Minibinder edits against a ricin-type beta-trefoil lectin

The target was a ricin-type beta-trefoil lectin protein from Actinomycetes.

Target sequence: MAFTFAIGMAATPASATDVPRVTNGNSGLCLEISGESTANGARATQWGCTGSAHQSWYFKQEFPSFRWRLINNNSGKCLEIADWRTDDGAPARQWDCTGGDNQLWYAIDYPDDGTGAMALVNIHSGKCLEIGGWSTAWGAGASQWSCHKGANQLWNGVPSW

Starting binder sequence: MPRKIESIADQIAALREIIASGAFDSDTFELIEEIVASSQDPEIGGPDPEQLRRLGQMFVRLEVEGNDDEKTRKRAIAELEKLIAELEEKEAQ

Predicted structure:
């Protein structure tokens, strides 16, 4: 019998957590896919929390690593940094789940202030998911930026390991 | 000779290798992943969910902040030593 962790872990959904909303530490707004779009390339943005599926995320562990895929519950697609970019300001968007490192994230309690807020760090770029410019506007785009531990790069609702 | 983790004692030995290397490089991270994977085998066991969470946060901080910062490395070593002690207690029971 060829039992492997990859096969067993792919069949072990308990390594995944449904998260009804993920909120930005600066604005308090919900991470979503803009316009309830199901299309590849639709931007991740922040918006007032509605309880709708496009603001709900399925966090699936890439066991035995400490990496997450974030799957939008409206579209079934993965949060990624566009086009494998590694530069500051590269947009976050949804795309068909490929397993690529630009669709994988570390969640780190960073800084550890006891609030449970987590940074989301893209595996490919090593950069943090943020709302650029410290915006509190509805519809402001999510992007990656060099990690600086500011509240616009911290997210509530993110599961720890 | 491939590394095989078949017991808590093997997990402890792997953690000691990580500390001894001090490098926290890709080989170190492969060993950590092997420890995590082995903990899910009911005949091995080892770290419980809280211990795995602590190991995971240590790992992620090393990957994100880099392994060249002495403060980060010292924290990682302290976490590994704590986990070893906890596993030694578990094995002794």
């Amino acid at each position: 019998m060829a039992f492997t962790f990859a096969i067993g872990m792919a069949a072990t959904p308990a390594s995944a957590t449904d998260v009804p909303r993920v909120t930005n530490g600066n604005s308090g707004l919900c991470l979503e896919i803009s316009g309830e779009s199901t299309a590849n390339g639709a931007r991740a943005t922040q918006w007032g929390c509605t309880g709708s599926a496009h603001q709900s995320w399925y966090f699936k562990q890439e066991f035995p690593s400490f990496r997450w895929r974030l799957i939008n519950n409206n579209s079934g697609k993965c949060l990624e940094i566009a086009d494998w970019r590694t530069d500051d300001g590269a947009p976050a968007r949804q795309w068909d789940c490929t397993g690529g490192d630009n669709q994988l994230w570390y969640a780190i309690d960073y800084p550890d202030d006891g609030t449970g807020a987590m940074a989301l760090v893209n595996i490919h770029s090593g950069k943090c998911l943020e709302i650029g410019g410290w915006s509190t506007a509805w519809g402001a785009g999510a992007s990656q930026w060099s990690c600086h531990k500011g509240a616009n790069q911290l997210w509530n609702g993110v599961p720890s390991w | 000779m491939p590394r095989k983790i078949e017991s808590i004692a093997d997990q402890i030995a792997a953690l000691r290798e990580i500390i001894a290397s001090g490098a926290f490089d890709s080989d170190t991270f492969e060993l950590i992943e092997e420890i995590v994977a082995s903990s899910q085998d009911p005949e091995i066991g080892g770290p419980d969910p809280e211990q795995l969470r602590r190991l995971g946060q240590m790992f992620v901080r090393l990957e994100v902040e880099g392994n060249d910062d002495e403060k980060t490395r010292k924290r990682a070593i302290a976490e590994l030593e704590k986990l070893i002690a906890e596993l030694e207690e578990k094995e002794a029971q």

All structures, and all verdicts on whether binding rose, fell or held, were computed rather than measured.

1. For aspartate in place of the binder's Glu63, the short version was likely worse binding. Glu63, on helix 3, lay against target Tyr106. Aspartate kept that contact and added a hydrogen bond to it, so the contacts did not explain the decline. The starting design stayed.

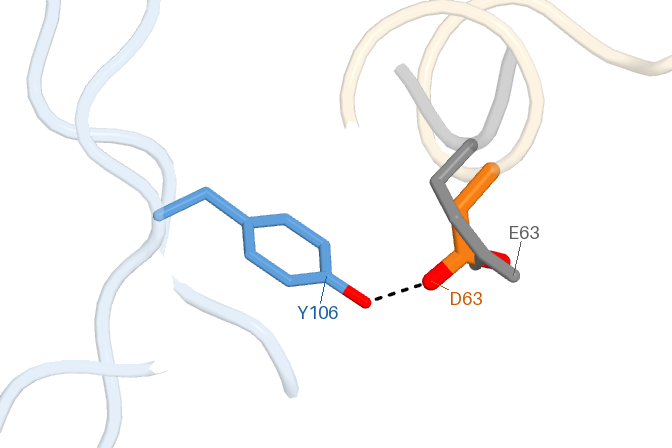
Aspartate (orange) in place of binder Glu63 (gray), with target Tyr106 (blue). Throughout, dashed lines are the polar contacts of just the one model drawn; the description keeps to bonds found in a majority of the models.

2. Tyrosine in place of Phe59 seemed to help predicted binding. Phenylalanine had touched target Phe66 and Tyr106 from helix 3, whereas tyrosine touched only Phe66. The edit preserved an aromatic ring and added a hydroxyl, though no new contact accounted for the gain. This mutant became the best design so far.

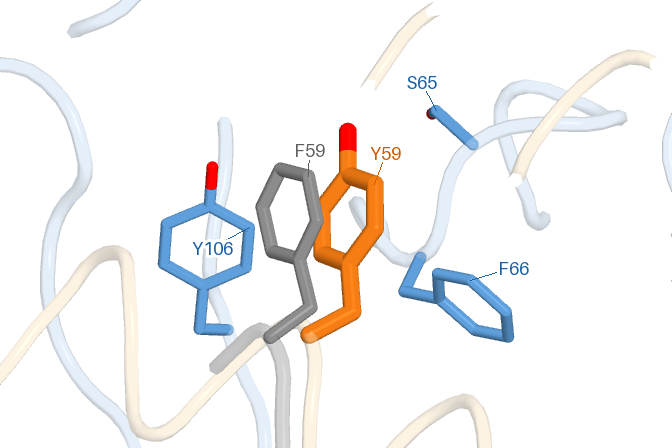
Tyrosine in place of binder Phe59, with target Ser65, Phe66 and Tyr106.

3. With serine in place of Ala37, phenylalanine in place of Gln57 and isoleucine in place of Tyr59, binding was likely to be far poorer. The mutant could not be placed reliably on the target and was dropped. Gln57 had hydrogen-bonded to the backbone of target Ala107 and Asp109, which a phenylalanine side chain cannot do, but the other edits could also have been responsible.

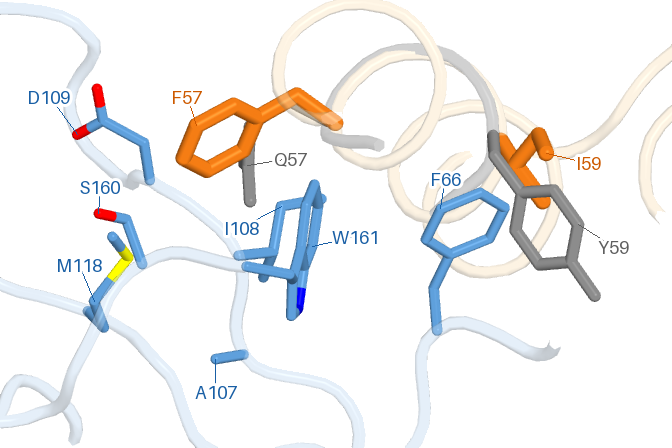
Phenylalanine and isoleucine in place of binder Gln57 and Tyr59, with target Phe66, Ala107, Ile108 and Asp109.

4. Within the binder, glutamate in place of Ala37 left predicted affinity about the same. Both side chains rested against the target's loop residues Phe63 and Pro64, suggesting that this helix 2 position had room for a longer, charged residue but no use for it. Alanine stayed.

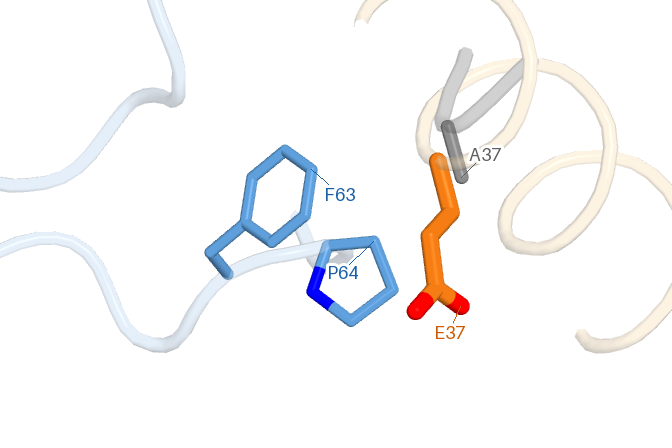
Glutamate in place of binder Ala37, with target Phe63 and Pro64.

5. Methionine in place of Val36 meant, in short, likely worse binding. From helix 2, valine had nestled among target Phe63, Pro64, Phe66 and Trp161. Methionine kept the aromatic partners but lost Pro64. A compact, branched side chain probably fitted this hydrophobic patch better than a long, flexible one, and valine was retained.

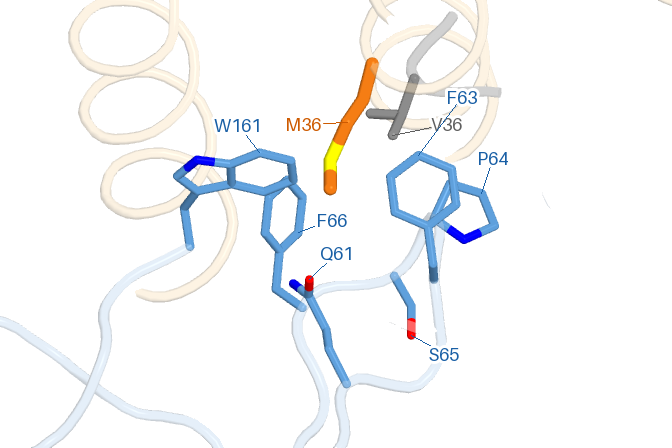
Methionine in place of binder Val36, with target Phe63, Pro64, Phe66 and Trp161.

6. Tryptophan in place of Gly56 appeared to hurt modelled binding badly. Glycine, on helix 3, had only grazed target Phe66 and Trp161. Tryptophan pressed against target Phe66 and Tyr106, and the binder shifted. New contacts formed elsewhere, but its Val36 lost target Phe63 and Trp161. Having no side chain here may have let the helix sit close to the target. The edit was discarded.

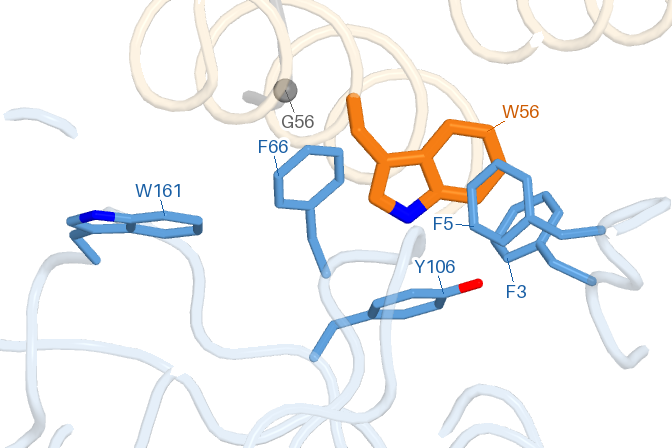
Tryptophan in place of binder Gly56, with target Phe66, Tyr106 and Trp161.

7. With alanine in place of Val64, binding was expected to be poorer. Valine had reached from helix 3 to the target's strand residues Tyr106 and Val121, which alanine hardly met. A salt bridge appeared between binder Glu63 and target Arg67, but apparently did not repay the lost hydrophobic packing. Valine stayed.

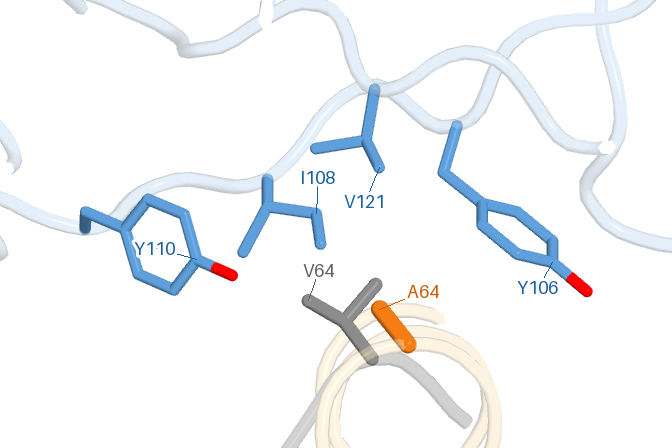
Alanine in place of binder Val64, with target Tyr106, Ile108, Tyr110 and Val121.

8. Histidine in place of Val36, with glutamate in place of both Gln57 and Tyr59, sharply decreased predicted affinity. No dependable bound structure emerged. The original residues had all lain against nonpolar target side chains, Phe66 or Ile108 among them, where added polarity or charge may have been costly. No single edit could be blamed, and none was kept.

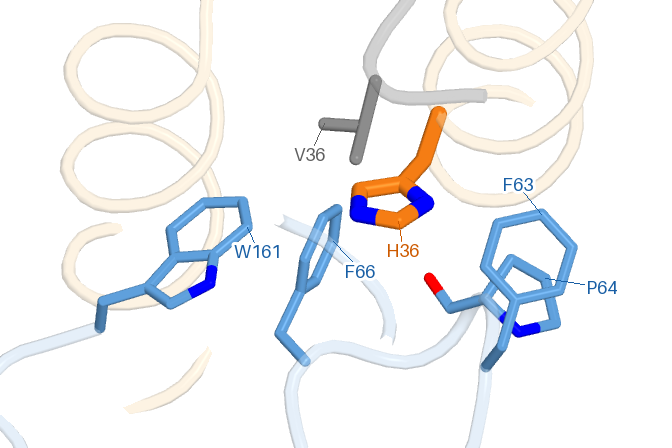
Histidine in place of binder Val36, with target Phe63, Pro64, Phe66 and Trp161.

9. The verdict on glutamine in place of Glu65 was likely worse binding. Glutamate had only skimmed target Ile108 and Tyr110, and its neutral counterpart skimmed Tyr110 alone. Binder Arg53 also lost contact with target Trp161, but these small differences offered no clear cause. Glutamate was retained.

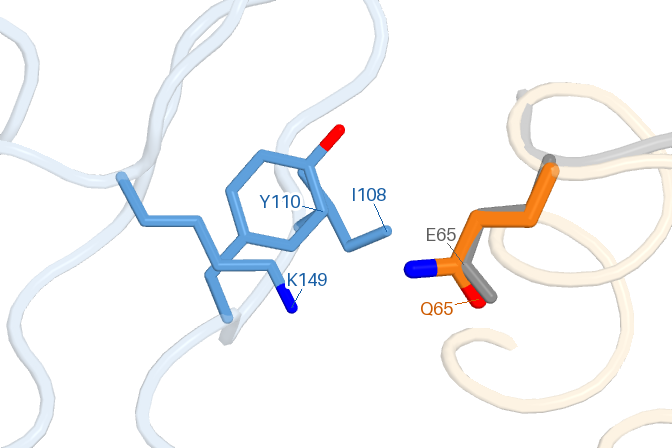
Glutamine in place of binder Glu65, with target Ile108, Tyr110 and Lys149.

10. Aspartate in place of both Glu33 and Glu63, with leucine in place of Tyr59, seemed to hurt predicted binding greatly. Asp33 gained hydrogen bonds to target Ser65, and Asp63 kept the bond that Glu63 by then made to target Tyr106. However, Leu59 found no stable partner, and binder Val36 lost target Phe63, Pro64 and Phe66. Lost packing plausibly outweighed the new contacts, though the edits' effects could not be separated. The mutant was dropped.

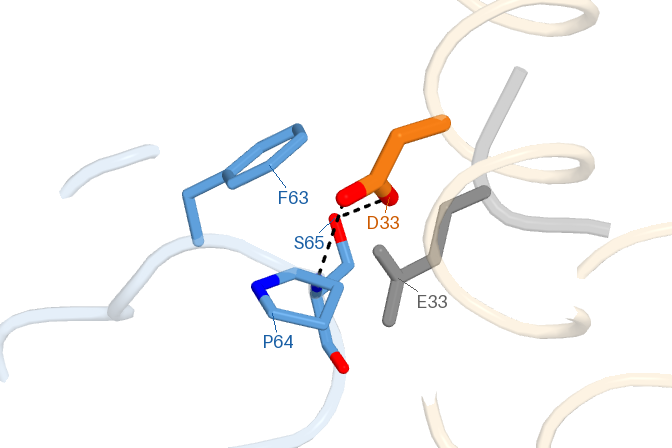
Aspartate in place of binder Glu33, with target Phe63, Pro64 and Ser65.

11. With lysine in place of Arg53, binding was likely to be comparable. Both long, positive side chains lay against target Ser160 and Trp161 from helix 3. A new hydrogen bond between binder Tyr59 and target Arg67 brought no evident benefit, and the edit was not adopted.

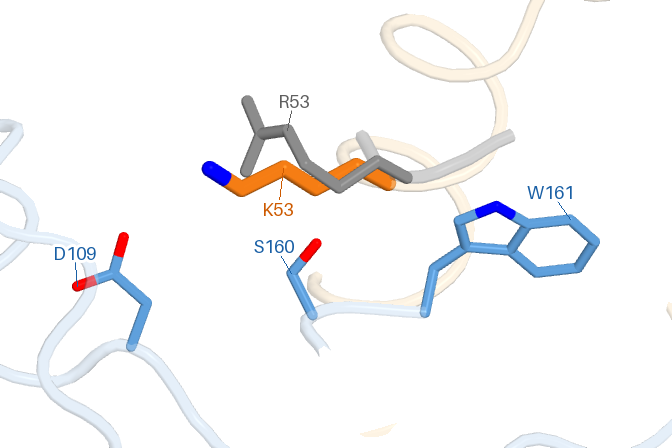
Lysine in place of binder Arg53, with target Ser160 and Trp161.

12. Glycine in place of Ala37, arginine in place of Leu52 and asparagine in place of Arg53 together left predicted affinity essentially unaltered. Gly37 and Arg52 made only glancing contacts, and binder positions 36 and 52 no longer leaned on target Trp161. Asn53 hydrogen-bonded to that residue's backbone, perhaps offsetting the losses. The best design so far was unchanged.

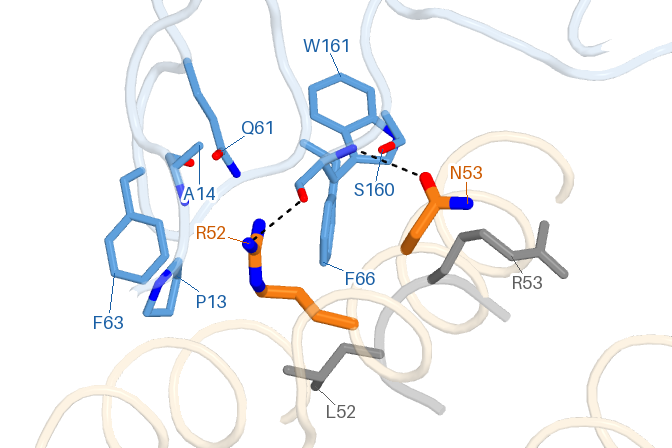
Arginine and asparagine in place of binder Leu52 and Arg53, with target Ala14, Phe66, Ser160 and Trp161.

13. For arginine in place of Glu33, the short answer was likely no change in binding. Either residue lay along target Pro64 and Ser65 from helix 2, although binder Val36 lost target Trp161 in the mutant. Tolerance of the reversed charge suggested that the side chain's length mattered more than its tip. Glutamate stayed.

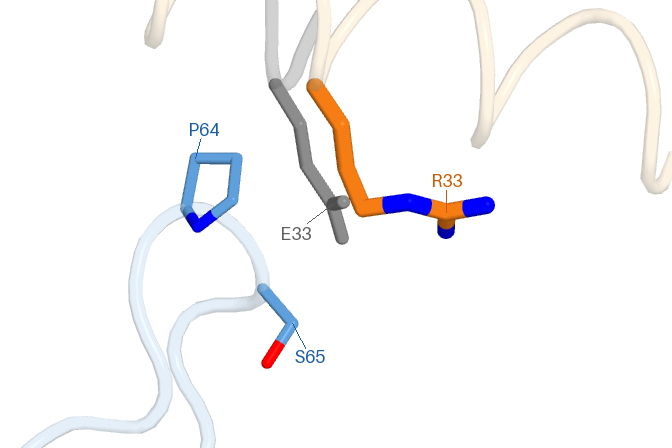
Arginine in place of binder Glu33, with target Pro64 and Ser65.

14. Alanine in place of Gln40, leucine in place of Gly56 and lysine in place of Glu65 appeared very damaging to predicted binding. The mutant had no trustworthy position on the target and was rejected. Bulk at position 56 was a suspect, given mutant 6, but trimming Gln40, which had touched target Phe63, or reversing the charge of Glu65 could have contributed.

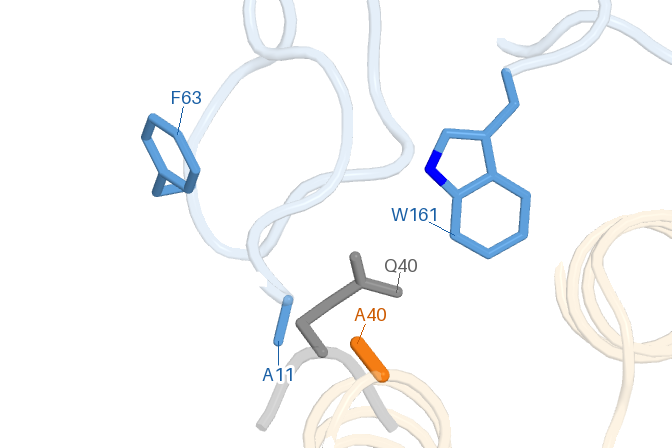
Alanine in place of binder Gln40, with target Ala11, Phe63 and Trp161.

15. With glycine in place of Glu33, binding was expected to be far poorer. Glycine lost target Ser65 and scarcely reached Pro64. Binder Ala37 also parted from target Pro64, and binder Gln40 from target Phe63. Glycine offers no side chain and tends to destabilize helices, so it may have loosened helix 2 along this loop. The edit was dropped.

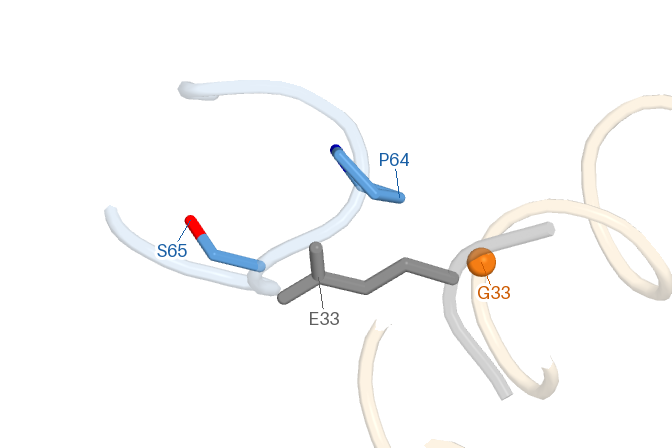
Glycine in place of binder Glu33, with target Pro64 and Ser65.

16. Within the binder, histidine in place of Arg53, alanine in place of Val60 and glutamine in place of Glu63 increased predicted affinity. His53 kept target Ser160, reached Met118 and hydrogen-bonded to the backbone of Trp161. Ala60 still touched target Tyr106 and Ile108, while Gln63 lay against Tyr106 without the earlier hydrogen bond. Binder Val36 lost target Phe63. The histidine's contacts offered a possible explanation, but no edit was tested alone. All three were kept.

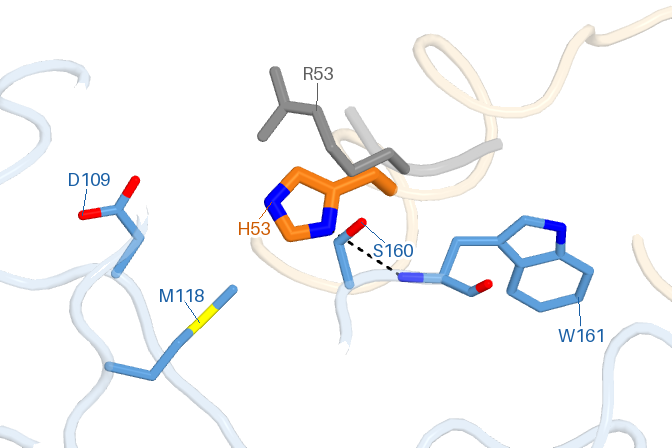
Histidine in place of binder Arg53, with target Met118, Ser160 and Trp161.

Mutant 16 was the best design overall, carrying His53, Tyr59, Ala60 and Gln63. Its interface was modelled with confidence, and it was predicted to bind far better than the starting design.

Final binder sequence: MPRKIESIADQIAALREIIASGAFDSDTFELIEEIVASSQDPEIGGPDPEQLHRLGQMYARLQVEGNDDEKTRKRAIAELEKLIAELEEKEAQ

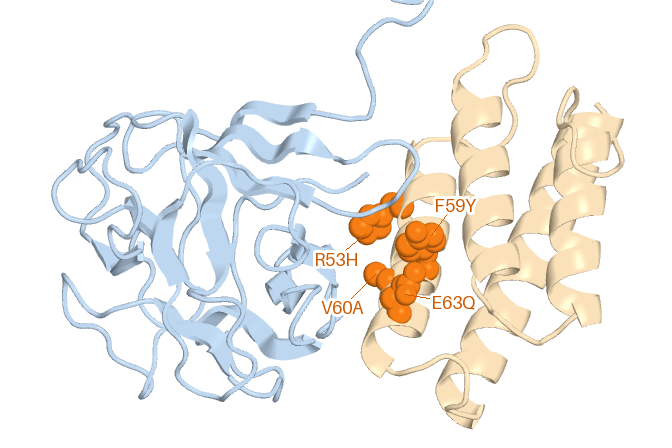
The whole final complex, with the target pale blue, the binder pale orange and side chains that differ from the start as orange spheres.

The predictions favored two helices fitted closely against a largely aromatic surface. On helix 2, they preferred compact Val36 against target Pro64, Phe66 and Trp161, and a long side chain of either charge at position 33 beside target Pro64 and Ser65. Binder position 37 was tolerant.

On helix 3, they favored glycine at 56, tyrosine at 59 against target Phe66, valine at 64 against target Tyr106 and Val121, and glutamate over glutamine at 65. Binder His53, Ala60 and Gln63 were supported only as a set. Binder Gln57 and Arg61 hydrogen-bonded to the target backbone at Asp109 in both the starting and final designs, though neither was edited alone.

The predictions argued against bulk at binder position 56, glycine at 33, methionine at 36, aspartate at 63 and alanine at 64. An extra hydrogen bond was not, by itself, a reliable sign of better predicted binding.